The target was glutaredoxin 2 from an unclassified Nocardioides.

Target sequence: MPLIPPVHHSAGTPATGSQPAAAMRVTVVESEACHFCEDALAALSGFAQDHEFALDVVDIRSQTGQALVQRHRPSLTPLVLVDGEFFSQGRLPRRKFAKLLTARGLDG

Starting nanobody, numbered sequentially rather than by an antibody scheme: EVQLVESGGGVVQPGGSLRLSCVASRISDYIPLLAWYRQTPGNQRDWLATINHSGGTFYADSVKGRFTVSRDNAKNTVYLQMNSLRPEDTALYYCRDLGRLYWGQGTLVTVSS

Structure prediction before any mutation:
């Protein structure tokens, strides 16, 4: 008999009326006219095609954006947080993000 | 409960145009980060375009110059304008709320002579 490996938590019914619990959350604090911000959001949208993580965008001038800048003190935009902790600033490091997805079991 | 409903799919000839709509029900005062994806049978979904809450837009290279994403916040609607359609654009098209991880149910686009 073939072994049936246990299915990880992606038996996947989040679209049918239940909230995704405990999803990894990526926050991008962006500024206006920011090429690296555009690059990061395009890259993260691409990663989201195969990986289950929530993506938030925060304007740096908003109350929330100012609080995040005060806490993390980035010198470049975008500021990217993963689950509220500093991940990167400036150009999104795609290989580092891909390794994070693998480490979290989110690779597809 | 939040639902995303795509519409505007149909059959067009190569070189034709279609405009898809994604309506987000039960979202007042929320301006979502929305993206369009497409899928053919037996393949993974491909990302096409994203529009953020401030109106910034981003596109996959495969559709840049042919597809345009836009939004009308008064109607809670995001649009995908598809021009110069090709047979390889035939797919089920989905919208997704990237912040809340909701998918729509899809609208079918068929490009054939």

All structures and outcomes described here were computed predictions, and none was measured experimentally.

The first candidate changed the binder's Leu33, in CDR1, to Tyr and was predicted to bind far more loosely than its parent, the best design so far. Leucine had rested against the target's Leu55 and Val57, two hydrophobic residues on a strand. With tyrosine, no reliable arrangement of the complex emerged. A large ring with a polar tip may have been a poor match for this aliphatic patch, and the parent was retained.

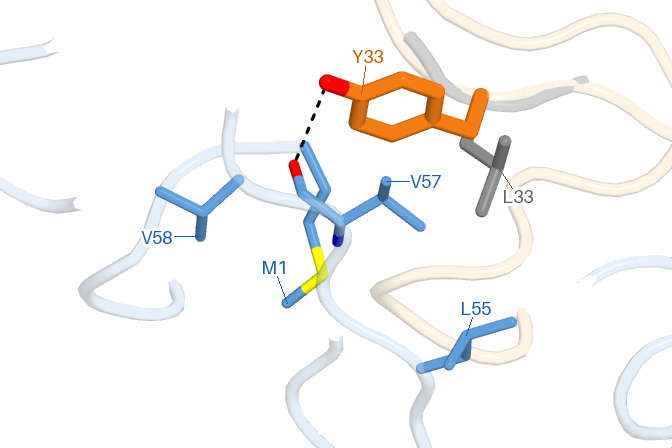
Leu33 to Tyr, with the old side chain in gray, the new one in orange and target residues, including Leu55 and Val57, in blue. Only one of the repeated predictions is pictured each time, with dashes for its possible hydrogen bonds; the discussion ignores those that don't recur across predictions.

Changing the binder's Leu98, in CDR3, to Ile looked like a large step backward in predicted binding. Leucine had both packed against the target's Leu55 and formed a backbone-to-backbone hydrogen bond with it. Isoleucine touched the target's Leu55 and Ser45 but lost that bond, and the binder shifted, breaking the salt bridge from its Arg96 to the target's Glu52. Since the two side chains are isomers, shape probably mattered, with a branch next to the backbone perhaps disturbing the pairing of loop and strand.

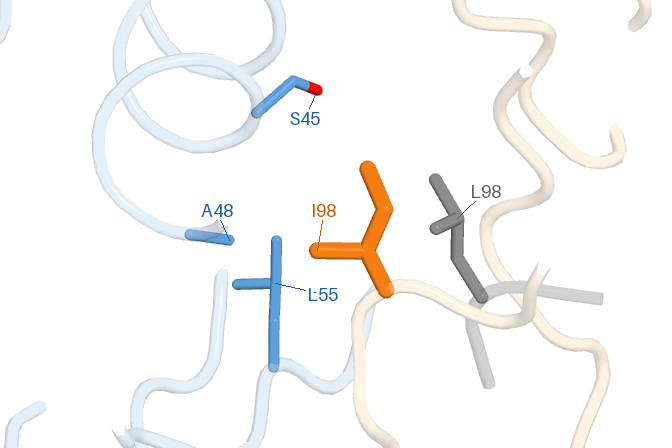
Leu98 to Ile, shown with the target's Ser45, Ala48 and Leu55.

According to the model, changing the binder's Leu33 to His greatly diminished binding. Histidine kept the contact with the target's Val57 but lost Leu55, and the binder moved. A flat, polar ring was apparently less able than leucine to span both hydrophobic side chains.

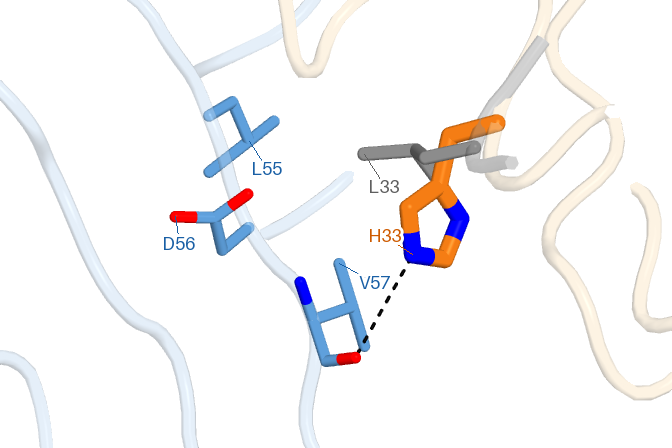
Leu33 to His, beside the target's Leu55, Asp56 and Val57.

The candidate combining Phe58 to His in CDR2 with Arg96 to Met in CDR3 counted as a heavy loss for predicted binding. In the parent, Phe58 lay against Glu38, Leu41 and Ala42 on a target helix, while Arg96 formed a hydrogen bond to the backbone of the target's Ala48 and a salt bridge with its Glu52. The candidate could not be placed on the target with confidence. Methionine lacks arginine's charge and hydrogen-bond donors, and histidine is more polar than phenylalanine, so either change or both could have been responsible.

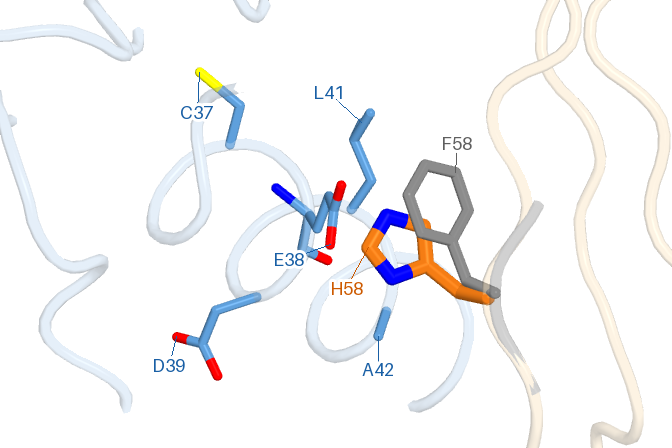
Phe58 to His, overlaid on the parent's pose near the target's Glu38, Leu41 and Ala42.

With Leu98 changed to Asp, the binder was expected to hold the target much less tightly than the parent did. No dependable binding geometry was found. The change would have put a carboxylate where leucine had covered the target's Leu55, and the cost of removing water from that charge offered a plausible explanation.

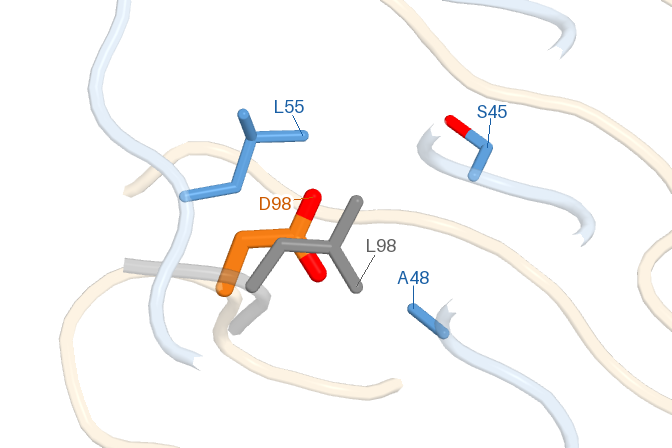
Leu98 to Asp, superimposed on the parent's pose with the target's Ser45, Ala48 and Leu55.

The binder's Leu33 to Arg change appeared to be a major setback in the predictions. It also gave no trustworthy complex, leaving no new contacts to examine. A long, charged side chain presumably could not replace leucine's packing on the target's Leu55 and Val57, even with the acidic Asp56 between them in sequence.

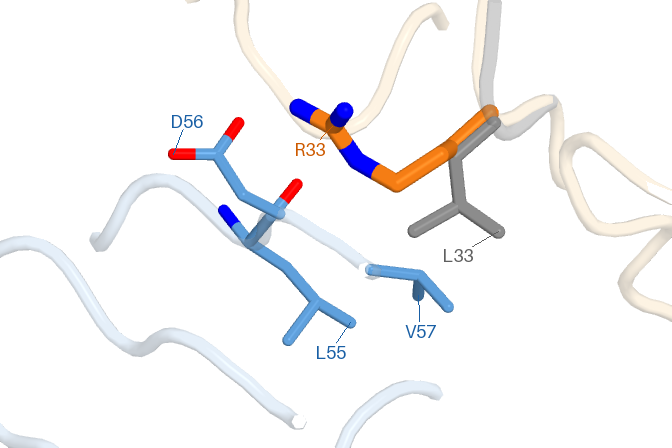
Leu33 to Arg, laid onto the parent's pose beside the target's Leu55, Asp56 and Val57.

The model indicated that changing the binder's Leu98 to Val sharply weakened binding. Valine preserved both the backbone hydrogen bond and the packing with the target's Leu55, although the binder was displaced. These contacts did not explain the loss. Valine shares isoleucine's branch beside the backbone, however, which again suggested a need for leucine's particular shape and reach.

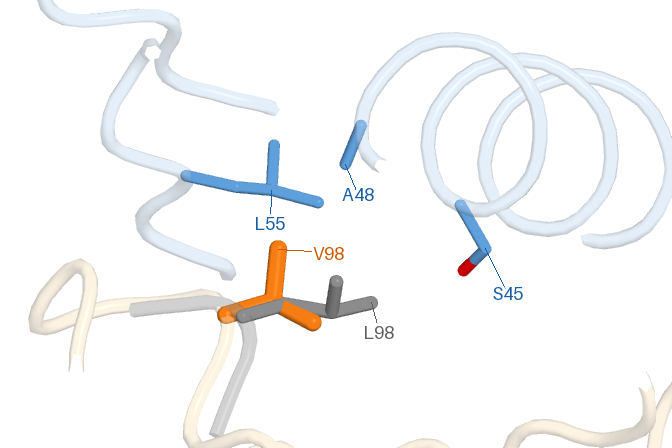
Leu98 to Val, with the target's Ser45, Ala48 and Leu55.

Changing the binder's Leu101, in CDR3, to Ser was best described as neutral for predicted binding. Leucine's packing against the target's Pro20, Phe53 and Ala54 gave way to a hydrogen bond from serine to the target's Glu52. The binder also shifted, bringing its Arg96 against the target's Ala48. The new interactions may have offset the lost packing, but the starting design remained the parent.

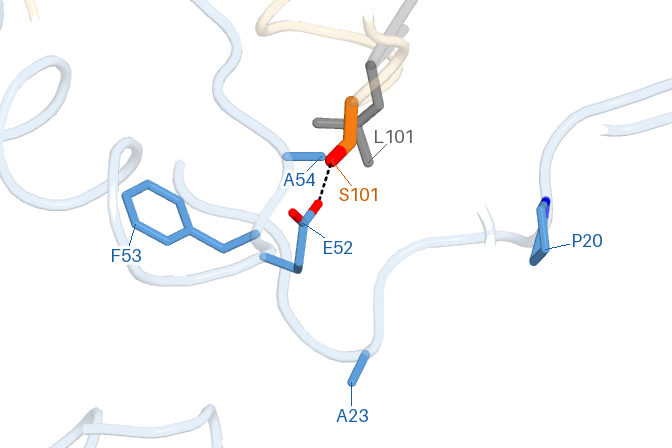
Leu101 to Ser, among the target's Pro20, Glu52, Phe53 and Ala54.

The candidate with Leu101 changed to Met was predicted to bind more tightly than the parent. In an adjusted pose, methionine kept the contacts with the target's Phe53 and Ala54 and exchanged Pro20 for Glu52. Its flexible, unbranched side chain may have followed the surface more closely where this target loop ran into the strand. This candidate became the parent.

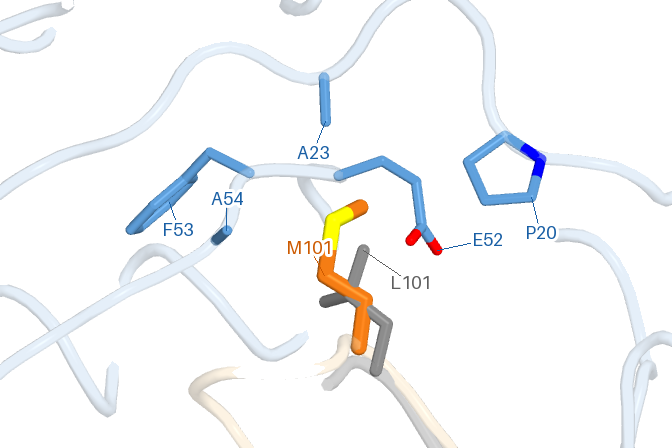
Leu101 to Met, shown with the target's Pro20, Glu52, Phe53 and Ala54.

On this background, changing the binder's Leu33 to Asp looked like a substantial regression in modelled binding. Aspartate touched the target's Val57 and hydrogen-bonded to its backbone, but left Leu55 and sat near the like charge of Asp56. As the binder moved, its Asn52, Phe58 and Tyr59 gained contacts with the target's Val57, Glu30 and Glu38, respectively. Meanwhile, its Trp47 lost packing on the target's Gly46 and a backbone hydrogen bond to Gln49, and its Thr50 lost a hydrogen bond to the target's Ser45. Charge repulsion and these losses probably outweighed the gains.

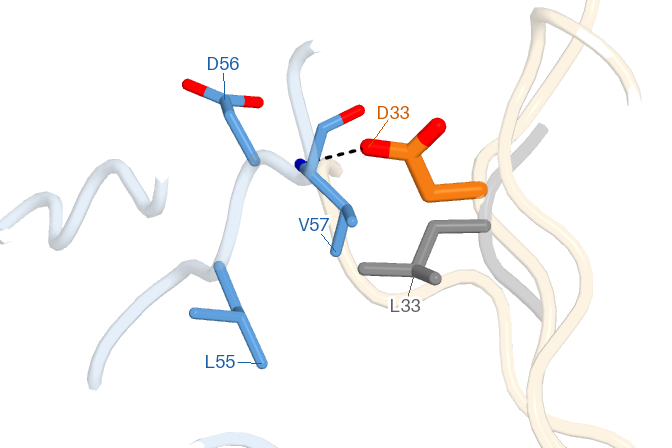
Leu33 to Asp, next to the target's Leu55, Asp56 and Val57.

By the model's account, changing the binder's Leu98 to His severely reduced binding. Where leucine had joined CDR3 to the target's Leu55 through both backbone and side chain, histidine yielded no well-defined complex. Its rigid, polar ring was likely another mismatch for a site that had not accepted even leucine's close relatives.

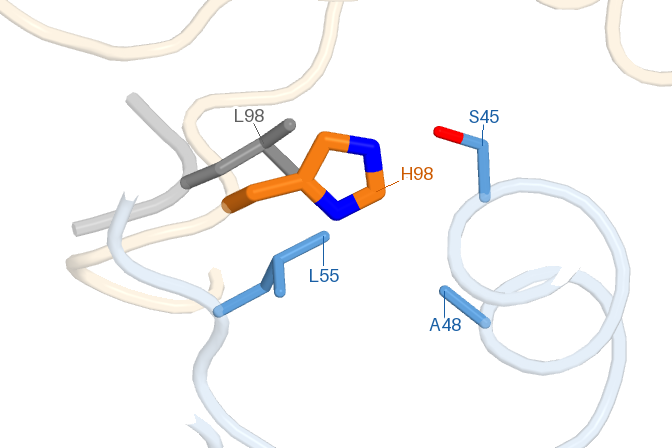
Leu98 to His, near the target's Ser45, Ala48 and Leu55.

Pairing Leu33 to Phe with Met101 to Trp in the binder amounted to a large loss in predicted affinity. The parent's leucine had contacted the target's Leu55 and Val57, and its methionine the target's Glu52, Phe53 and Ala54, but the candidate's placement was too uncertain to compare. Both replacements were bulky aromatics, so crowding was a reasonable inference, though it could not be assigned to either position.

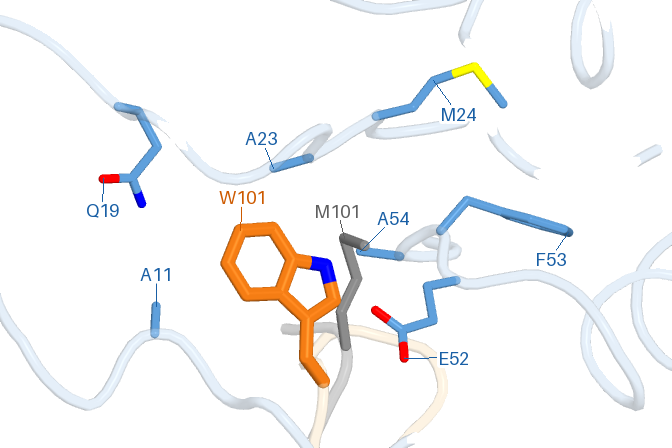
Met101 to Trp, with target residues including Ala23, Glu52, Phe53 and Ala54.

Changing the binder's Asn52, in CDR2, to Lys gave a candidate computed to bind more tightly than the parent. Asparagine's hydrogen bond to Glu30, on a target strand, became a salt bridge. The binder shifted, and its His53 no longer touched the target's Val57. Pairing a positive charge with the glutamate apparently more than repaid that loss, and Lys52 was carried forward alongside Met101.

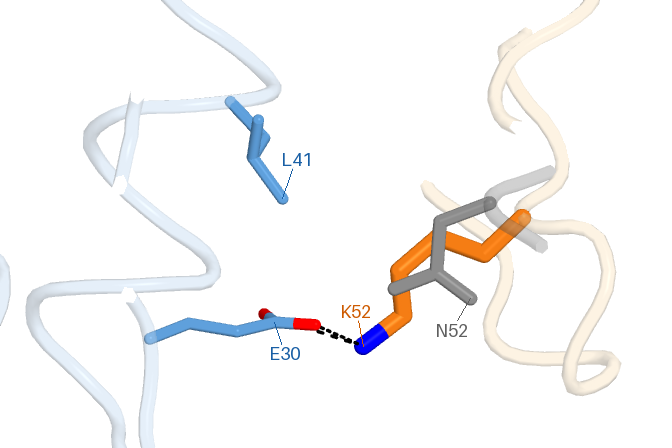
Asn52 to Lys, beside the target's Glu30 and Leu41.

The combination of Phe58 to Val in CDR2 and Arg100 to Thr in CDR3 looked like an improvement in predicted binding. In this parent, Phe58 touched the target's Glu38 and Leu41, whereas valine also reached Ala42. The binder's Leu33, Thr50 and Lys52 all gained packing against the target's Leu41, suggesting that the smaller side chain let the helix settle closer. Neither residue at binder position 100 made a lasting target contact, but an indirect effect of charge or loop shape remained possible, so neither change could be credited alone. Both passed into the new parent.

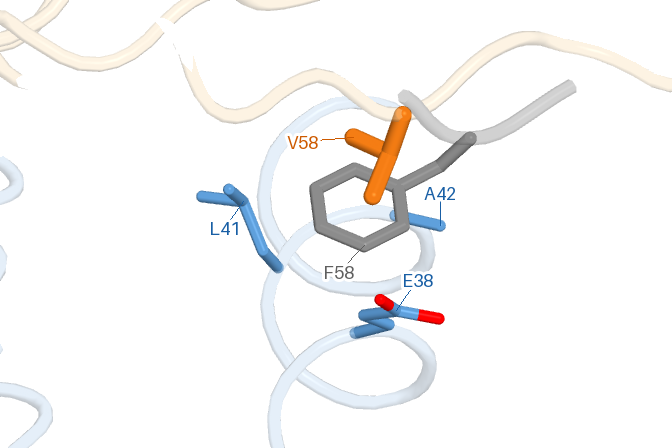
Phe58 to Val, shown with the target's Glu38, Leu41 and Ala42.

The model suggested that changing the binder's Leu33 to Trp together with Met101 to Tyr greatly impaired binding. Tryptophan lay along the target's Leu55, Asp56 and Val57 and hydrogen-bonded to the Leu55 backbone, but gave up Leu41. Tyrosine kept the target's Glu52 and Phe53 while trading Ala54 for Ala23. In the shifted pose, the binder lost Trp47's packing on the target's Gly46, Arg96's salt bridge to the target's Glu52 and Gly99's backbone hydrogen bond to the target's Arg25. One or both rings may have made local contacts at the expense of the wider interface.

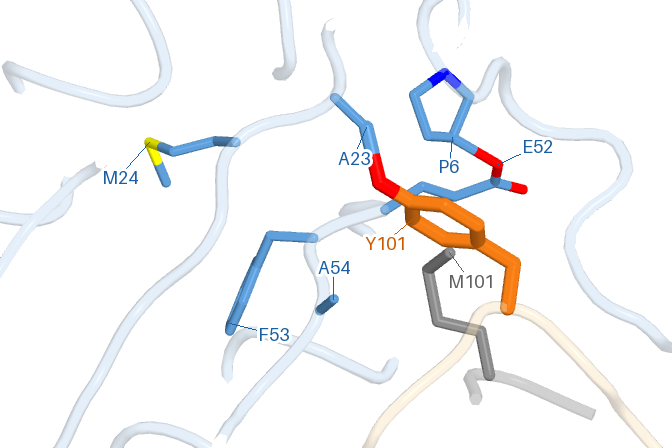
Met101 to Tyr, among the target's Ala23, Glu52, Phe53 and Ala54.

The change of the binder's Tyr102, in CDR3, to Ile could be called neutral for modelled binding. Tyrosine had leaned on His9 in a target loop, whereas isoleucine found no consistent partner and the binder shifted. The His9 contact therefore seemed to contribute little, and the parent was kept.

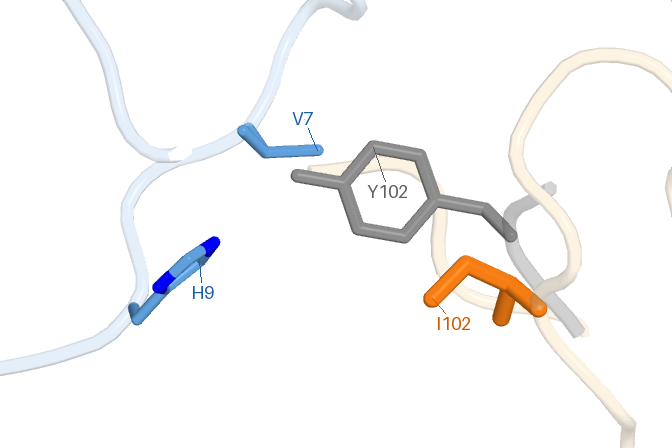
Tyr102 to Ile, with the target's Val7 and His9.

A candidate carrying both Leu98 to Arg and Gly99 to Ser in CDR3 was predicted to bind far more weakly than the parent. Arginine retained the packing and backbone pairing with the target's Leu55 and added a hydrogen bond to the backbone of its Phe53. Serine kept glycine's backbone bond to the target's Arg25 and added a hydrogen bond to its Asp56. The binder moved, however, and its framework residues Tyr37 and Arg45 lost hydrogen bonds to the target's Ser45 and Gln49, respectively. Poorer seating on the helix may have outweighed the added bonds, although the two changes could not be separated.

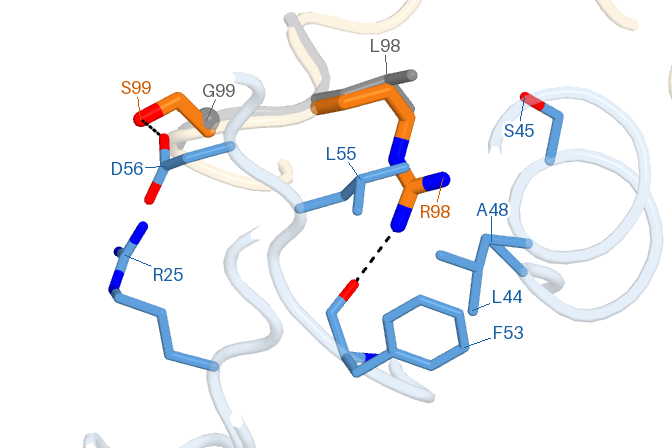
Leu98 to Arg and Gly99 to Ser, with target residues including Arg25, Phe53, Leu55 and Asp56.

Changing the binder's Tyr102 to Leu appeared to make little difference to predicted binding. Like isoleucine, leucine lost the contact with the target's His9 and formed no stable replacement, supporting the inference that the aromatic ring was dispensable. The change was not carried forward.

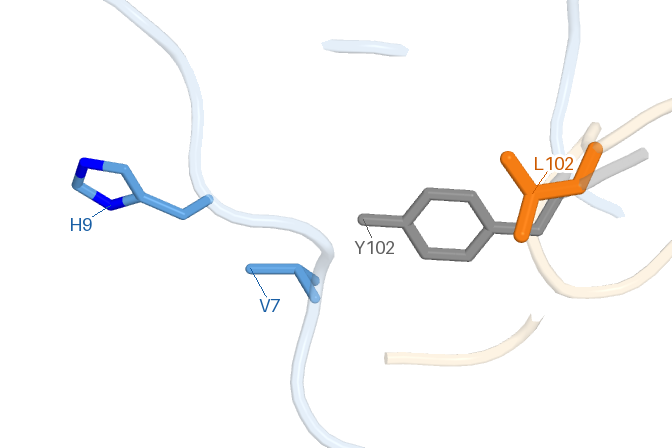
Tyr102 to Leu, shown with the target's Val7 and His9.

The best design overall carried Asn52 to Lys, Phe58 to Val, Arg100 to Thr and Leu101 to Met. It was predicted to bind far better than the starting nanobody, and its interface was modelled with confidence.

Final sequence: EVQLVESGGGVVQPGGSLRLSCVASRISDYIPLLAWYRQTPGNQRDWLATIKHSGGTVYADSVKGRFTVSRDNAKNTVYLQMNSLRPEDTALYYCRDLGTMYWGQGTLVTVSS

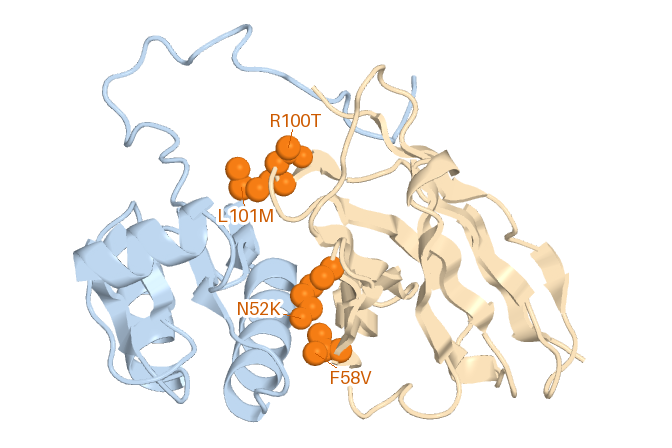
The whole final complex, with the target in pale blue, the binder in pale orange and the side chains that differ from the start as orange spheres.

Taken together, the predictions favored a binder that engaged the target's strand around Leu55 and its neighboring helix at once. On the strand, they favored leucine at binder positions 33 and 98, the first spanning the target's Leu55 and Val57 and reaching Leu41 on the helix, the second combining packing with a backbone hydrogen bond to Leu55. Along the helix, the binder's Tyr37, Arg45, Trp47 and Thr50 supplied hydrogen bonds and packing, though none was varied. Its Arg96, changed only as part of a pair, linked the target's Ala48 backbone and Glu52.

Around this core, the predictions favored a positively charged lysine at binder position 52 facing the target's Glu30, a flexible methionine at 101, and a compact valine at 58 when accompanied by threonine at 100. Position 102 tolerated aliphatic replacements. They disfavored polar or charged residues at 33 and 98, every candidate with an aromatic ring at 33, and even isoleucine or valine at 98. They also weighed against changes that added local hydrogen bonds while displacing the binder's framework from its contacts with the target helix.